Substitutions in a nanobody against Arabidopsis At4g08455

The surface this nanobody covers is mostly helical, with nonpolar side chains lying among polar and charged ones. It belongs to the BTB/POZ domain-containing protein At4g08455 of Arabidopsis thaliana. All structures and binding effects here are computed, and none has been measured.

Target sequence: MRCISCREEYLPRNAGTCKECYVEAGETEEELKREIDDLKAKVAFLRLSSSLDHGTSSTSRSFTDVVLIASEDNAGSPPIPAHKSVLVSRSPVFKAMLENEMEESLSGTIKISDVSYDALRTFVYYLYTAEACLDEQMACDLLVMSEKYQVKHLKSYCERFLVTKLSPDNSLMTYAFAHQHNAKHVLDAALSQIVENMDKLTKREEYMELVEKDPRLIVEIYEAYLSKQVNTAAGGTSTSKTS

Starting nanobody: EVQLVESGGGLVQPGGSLRLSCAASGFTFSKYAMYWVRQAPGKGLEWVSEISSSGSYTKYPDSVKGRFTISRDNAKNTLYLQMNSLRPEDTAVYYCAAGSYRPFSPTEEYFDYRGQGTLVTVSS

Structure prediction before any mutation:
């Protein structure tokens, strides 16, 4: 029997992988586990979550020097205290806002419209910890905020989450959202899902709604579908692909 | 960065011989099965030879069996193809490739890496 990886002859006790290739994969896995543990320790050392303290007067304040306010909450949502140094280091937009003596730099208040308090709080927490508790709605809200404030790390994080939640049922709406917000990774994944399920999706109400609302997206979907059909028919003898 | 660089191509008369070389870098050469593939003008890729990672197993299609010999030197990270009794139909660009075999798609050849190729022309 020949190993599927190295093509060496072996006695079959494992499903198509020789002992040497199997052991090498195990050694690589252990190296990666050690690297992950080291990185987790570094993150624990660098984490600032204890300095983002919302406690009472009996708890220490962490020398915050700016507040963020979700201004769509006219009922006075709580201000979110933060550090200018953290905001500036994570976001070029906050850097420009706070270093160029704009109104926000002088007043120490940043009013953010079009966002809920919960989304703003989660966004700020991410700037400190690189963590966020996501569901599909929060991932969309934070993706929009990450684009607005140019927080690339958060945008990538939200995109990966949305890709993991992708299914034929949500692929059309996810595609439209990703197109609107320039989320290329999500866009490409949603388009693949749509093209693979084209026969089923073109019969759905969501598809007809998209045809009426934004027919340019439908043209792009069909162009991708036709391109796949042409490549499949033409490329039966060629494995070469160049970028 | 993975690199596969083929050399040794050229013009040769029918019945002649050539030896192709492929210098590999950027990966652990001794762990990969290696392949020669070729592309004649206006045609698709054709598998020409396979060699296992140690060199203990080789395979050829009937079109070249007995005329071509694949070999490797794992100490020098180099793959070779000795081509004897060359025919005009052997005219092609020859590529060195590394990759995994796909047992459920025998009509699809899949390679993780492929070089830029070296031209072999067999003509009077």

Numbering is sequential along each chain, with no antibody scheme. Every substitution is in the binder, and each design is built on and compared with the best so far, which I call the reference.

Design 1 makes S105A and E108R in CDR3. The starting binder has no reliable pose, so its contacts are unknown. My summary of the prediction is much better, and this becomes the reference. A105 grazes target Q137, while R108 sits near target K213, another positive charge. Those contacts don't explain the gain. Removing an acid may help, but neither substitution is isolated.

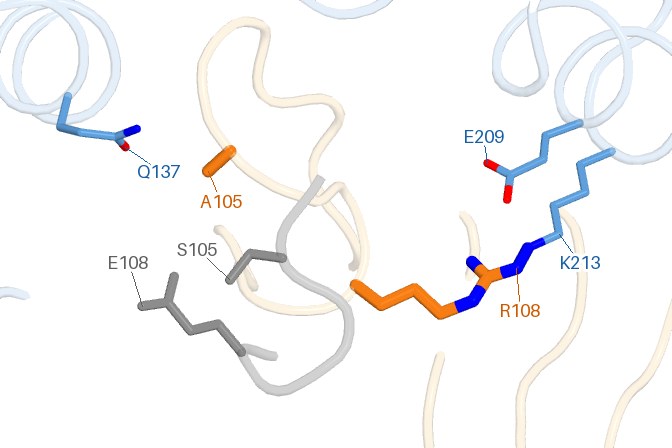
E108R and S105A near target Q137, E209 and K213, with the old binder overlaid on the new pose (old side chains gray, new orange, target blue). These views use one predicted model apiece and draw its polar contacts as dashes; a bond that most other predictions lack is treated as absent in the text.

Design 2 combines G99S, R108K and E109Q in CDR3. The G99 backbone hydrogen-bonds to target Q180, R108 lies near target K213, and E109 has no lasting contact. The predicted effect is neutral, so the reference stays. S99 only brushes target Q180, K108 brushes target D73, and Q109 stays free. New contacts from binder K31 to target Q180 may offset losses, including binder Y101's packing against target F177.

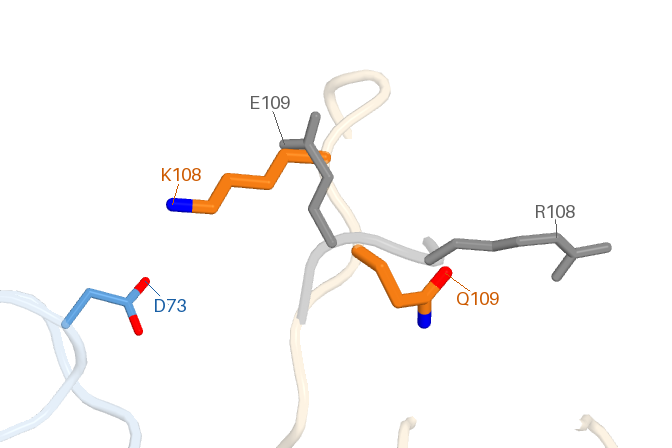
R108K and E109Q with target D73, the old binder overlaid on the new pose.

Design 3 pairs Y57R in CDR2 with S100L in CDR3. Y57 rests against target E212 and K213, and S100 skims target F177 and Q180. The modelled hold loosens greatly, and both are dropped. R57 forms a salt bridge with target E205, L100 packs against target V144, F177 and H181, and binder K31 trades target H179 and N182 for K213 and D214. I infer that these attractive new contacts come with a shifted, poorer fit.

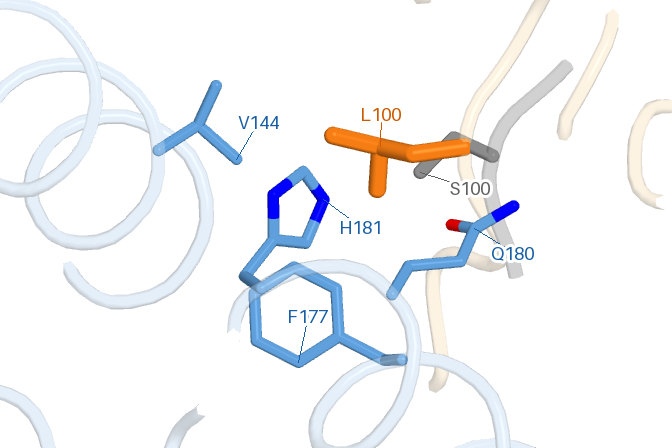
S100L with target V144, F177, Q180 and H181.

Design 4 introduces S30D in CDR1 and R108D. S30 lightly touches target R216, and R108 neighbors target K213. The pair sharply weakens predicted binding and is discarded. No dependable pose remains. The starting binder also has an acid at 108, so negative charge there is suspect, though S30D may contribute.

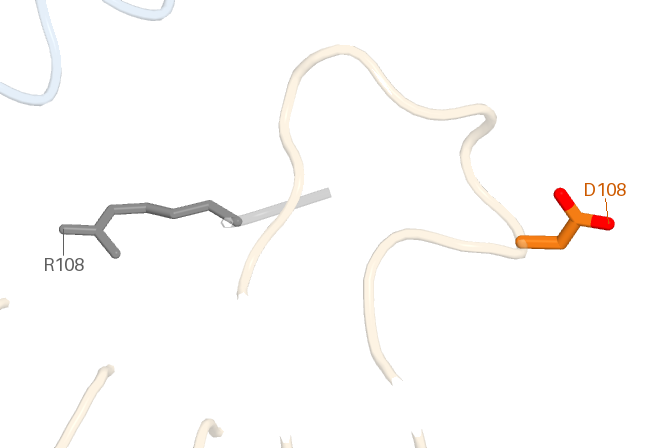
R108D, with the old binder overlaid on the new pose.

Design 5 takes R108K and E109Q, replacing the arginine near target K213 and an unengaged glutamate. The pair is expected to strengthen the complex slightly, and both are kept. Neither new residue holds a contact, but binder Y101 now meets target M173, so the benefit is probably indirect. Comparison with design 2 suggests that G99S carries a small cost.

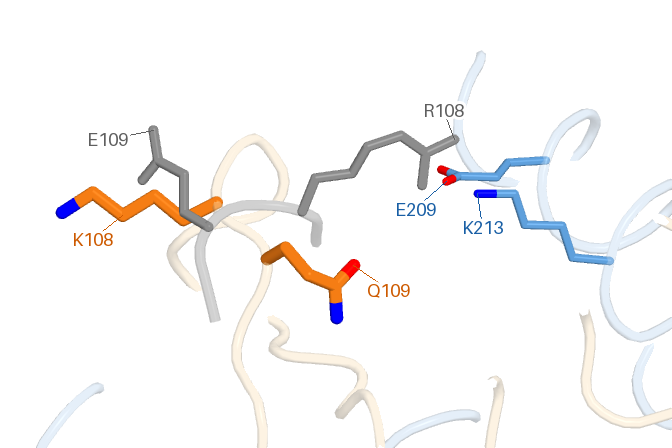
R108K and E109Q with target E209 and K213.

Design 6 makes A98R, G99D and Q109E in CDR3. Of the old residues, only G99 engages the target, through its backbone bond to Q180. With these in place, computed binding is far weaker than for the reference, which stays. D99 forms a salt bridge with target K213 instead, while R98 and E109 find no partner. Binder Y57 loses its packing against target K213. As with serine, a side chain at 99 may disturb a backbone arrangement that suits glycine.

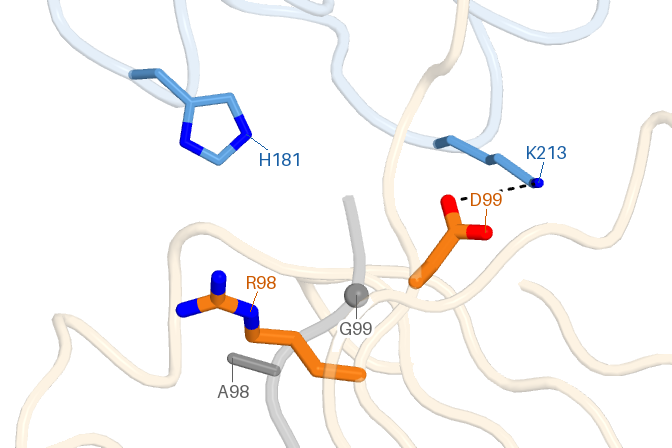
G99D and A98R with target H181 and K213.

Design 7 joins A33N in CDR1 to S53Q in CDR2. A33 has no stable contact, and S53 just reaches target K213 and D214. In brief, the prediction is slightly worse, and the pair is set aside. Q53 hydrogen-bonds to target D214, N33 grazes target K213 and D214, and binder Y101 loses its packing against target F177. Two larger side chains may crowd this spot.

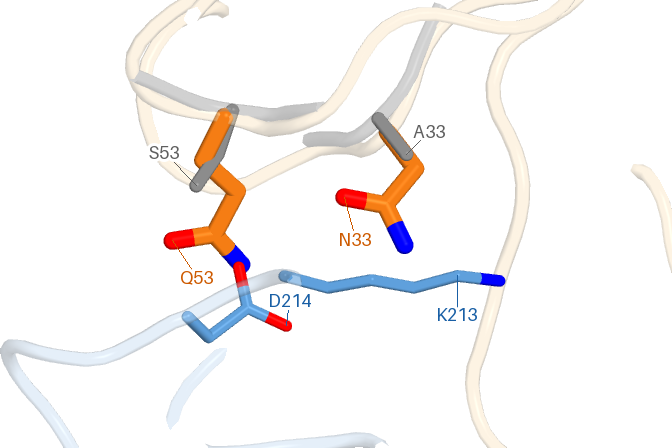
S53Q and A33N with target K213 and D214.

Design 8 tests S53Q alone, at that same light contact with target K213 and D214. The computed verdict is favorable, and Q53 joins the reference. It packs against target D214 and hydrogen-bonds to it, plausibly because glutamine spans a gap that serine cannot. Binder K31 and Y101 also gain contacts with target Q180. This points to A33N as the liability in design 7.

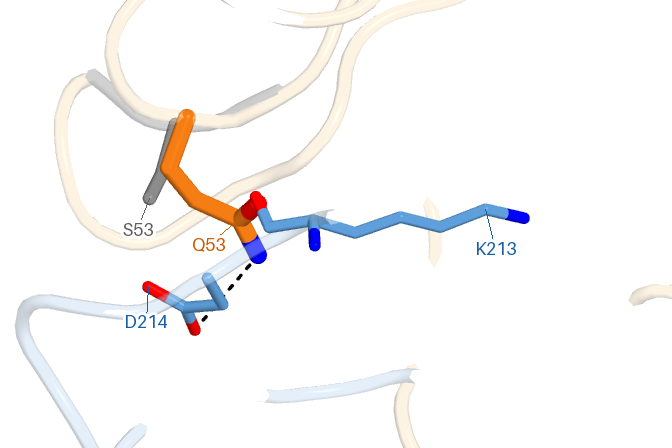
S53Q with target K213 and D214.

Design 9 puts S54D in CDR2 and A105S and F111W in CDR3, all at positions currently without steady contacts. The predicted hold is essentially unchanged, and none is kept. D54, S105 and W111 only skim target P215, Q137 and D114 respectively, perhaps too lightly to matter.

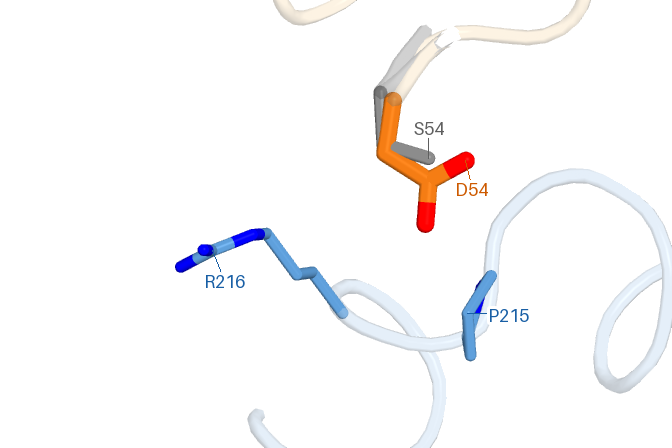
S54D with target P215 and R216.

Design 10 isolates A105S, replacing an alanine with no regular partner. It leaves predicted binding about as it is, so the reference stands. The serine hydroxyl bonds to target Q137, and binder Y32 engages target H181. An added hydrogen bond need not pay, possibly because it replaces one to water.

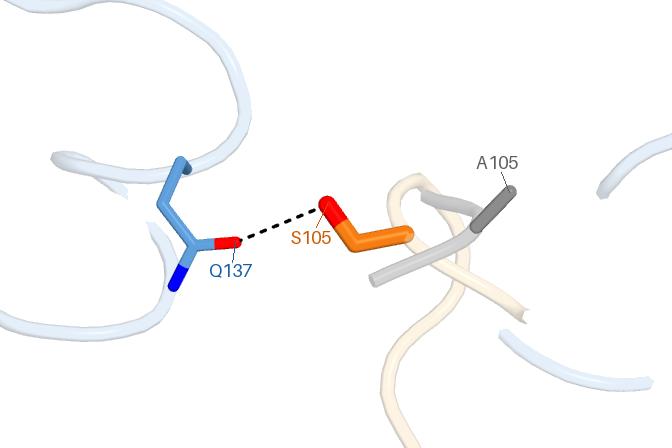
A105S with target Q137.

Design 11 combines S54D with A105P and P106G in CDR3, where no old residue consistently touches the target. The set is expected to weaken the complex and is dropped. D54 brushes target P215, and P105 and G106 remain unengaged. Binder R102, however, loses its salt bridge to target D141 and its packing against target C140 and F177. Moving the proline may reshape the loop that presents it.

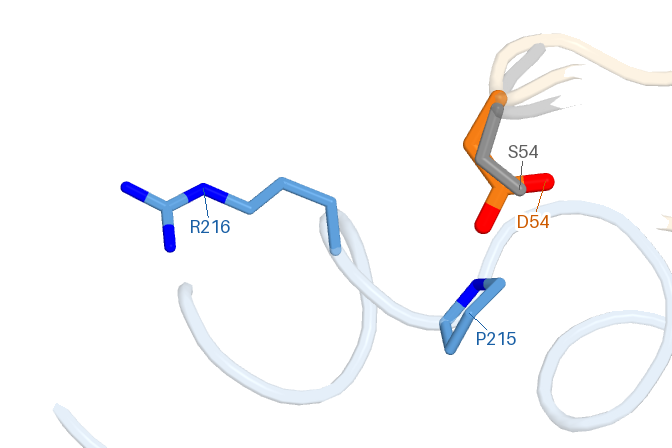
S54D beside target P215 and R216.

Design 12 makes G26R and T28H in CDR1 along with A105S, again at positions lacking stable contacts. With these in place, modelled binding is slightly stronger than for the reference, and all three carry forward. R26 stays free, H28 grazes target N182, S105 bonds to target Q137, and binder Y113 settles against target K148. Since A105S alone is neutral, the CDR1 changes or the combination probably account for the gain.

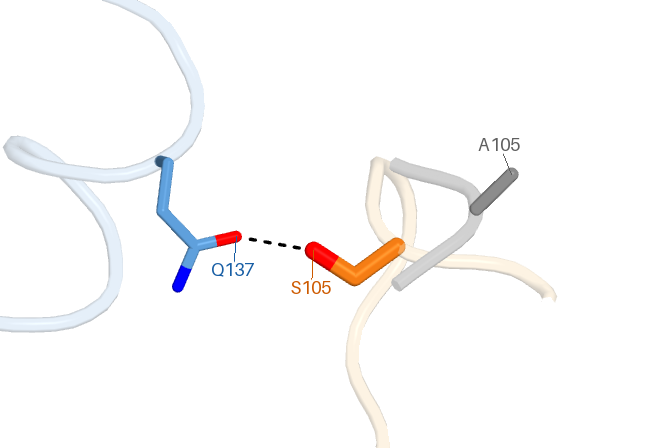
A105S beside target Q137.

Design 13 tries R26G, Q53R and S54D. Only Q53 has a steady partner, target D214. In a word, the prediction is worse, and the reference stays. R53 forms a salt bridge with target D214, bonds to target H179 and lies against target L217, while G26 and D54 are unengaged. These richer contacts don't explain the loss.

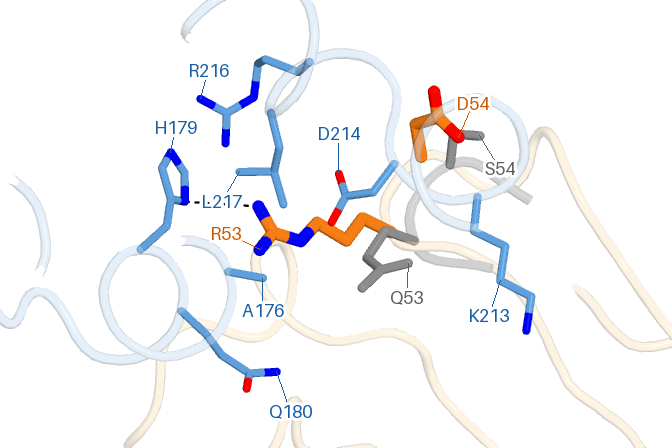
Q53R and S54D with target residues including H179, D214 and L217.

Design 14 is S56Y in CDR2, where serine just reaches target E212. The computed call is neutral, and it isn't adopted. Y56 finds no lasting contact, so its ring apparently adds no useful packing.

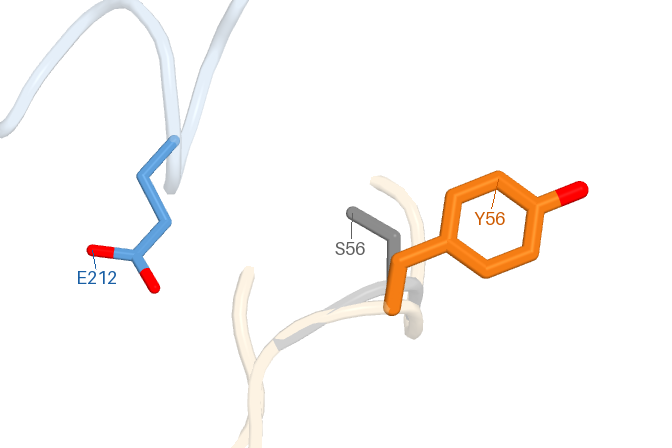
S56Y with target E212.

Design 15 combines R26G and S54D with Y113W in CDR3. Y113 lies against target K148, and the other two are free. The predicted hold loosens, and none is kept. W113 still meets target K148, D54 skims target P215, and G26 has no partner. The larger ring gains no new packing partner, but the cause of the loss is unclear.

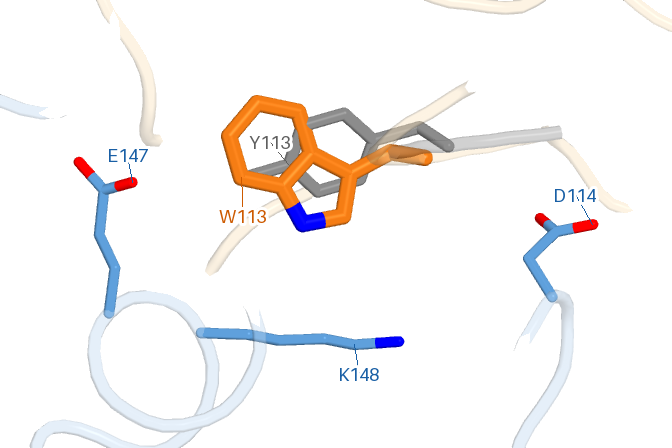
Y113W with target D114, E147 and K148.

Design 16 combines R26G and S54D with S52K in CDR2. Only S52 contacts the target, at K213. The set greatly weakens predicted binding and is rejected. G26 and D54 stay free, while K52 bonds to the backbone of target E212 and presses against target K213. Binder Y57 loses its packing against both. A long, positive side chain beside a target lysine may displace the tyrosine, though S52K isn't tested alone.

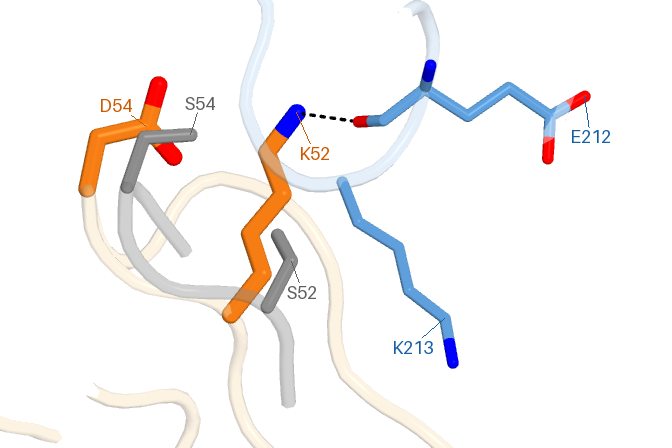
S52K and S54D with target E212 and K213.

The best overall is design 12, predicted to bind far better than the start and with a confidently modelled interface. It carries G26R, T28H, S53Q, E108K and E109Q, with position 105 back to serine.

Final sequence: EVQLVESGGGLVQPGGSLRLSCAASRFHFSKYAMYWVRQAPGKGLEWVSEISQSGSYTKYPDSVKGRFTISRDNAKNTLYLQMNSLRPEDTAVYYCAAGSYRPFSPTKQYFDYRGQGTLVTVSS

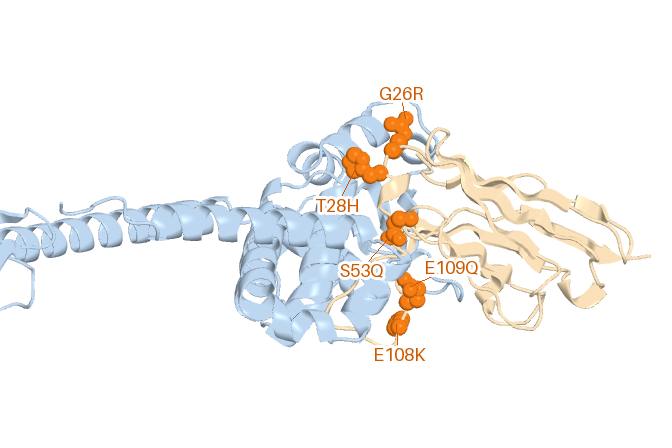
The final complex, with the target pale blue, the binder pale orange and side chains that differ from the start as orange spheres.

The predictions favor a CDR3 that lays rings on the target's helices. Binder Y101 covers target M173, F177, L210 and L217, binder P103 meets target C140 and F177, and binder F104 reaches target L162. Around them, binder R102 pairs with target D141, Y110 bonds to target Q137, D112 bonds to target H181, and Y113 rests on target K148. Target Q180 takes backbone hydrogen bonds from binder K31, G99 and Y101. Many of these positions are never varied, so their importance is inferred from the model.

At the target's E212 to D214 stretch, the predictions favor a small residue at binder position 52, glutamine at 53 and tyrosine at 57, with binder E50 countering the charge of target K213. S53Q is the only substitution with a predicted gain on its own. Elsewhere in the binder, they favor alanine at 33, glycine at 99 and a basic residue at 108. They argue against acids at 99 or 108, moving the proline from 106, and displacing Y57, though that evidence comes from combined substitutions. S54D and R26G never appear in an improved design, but neither is isolated.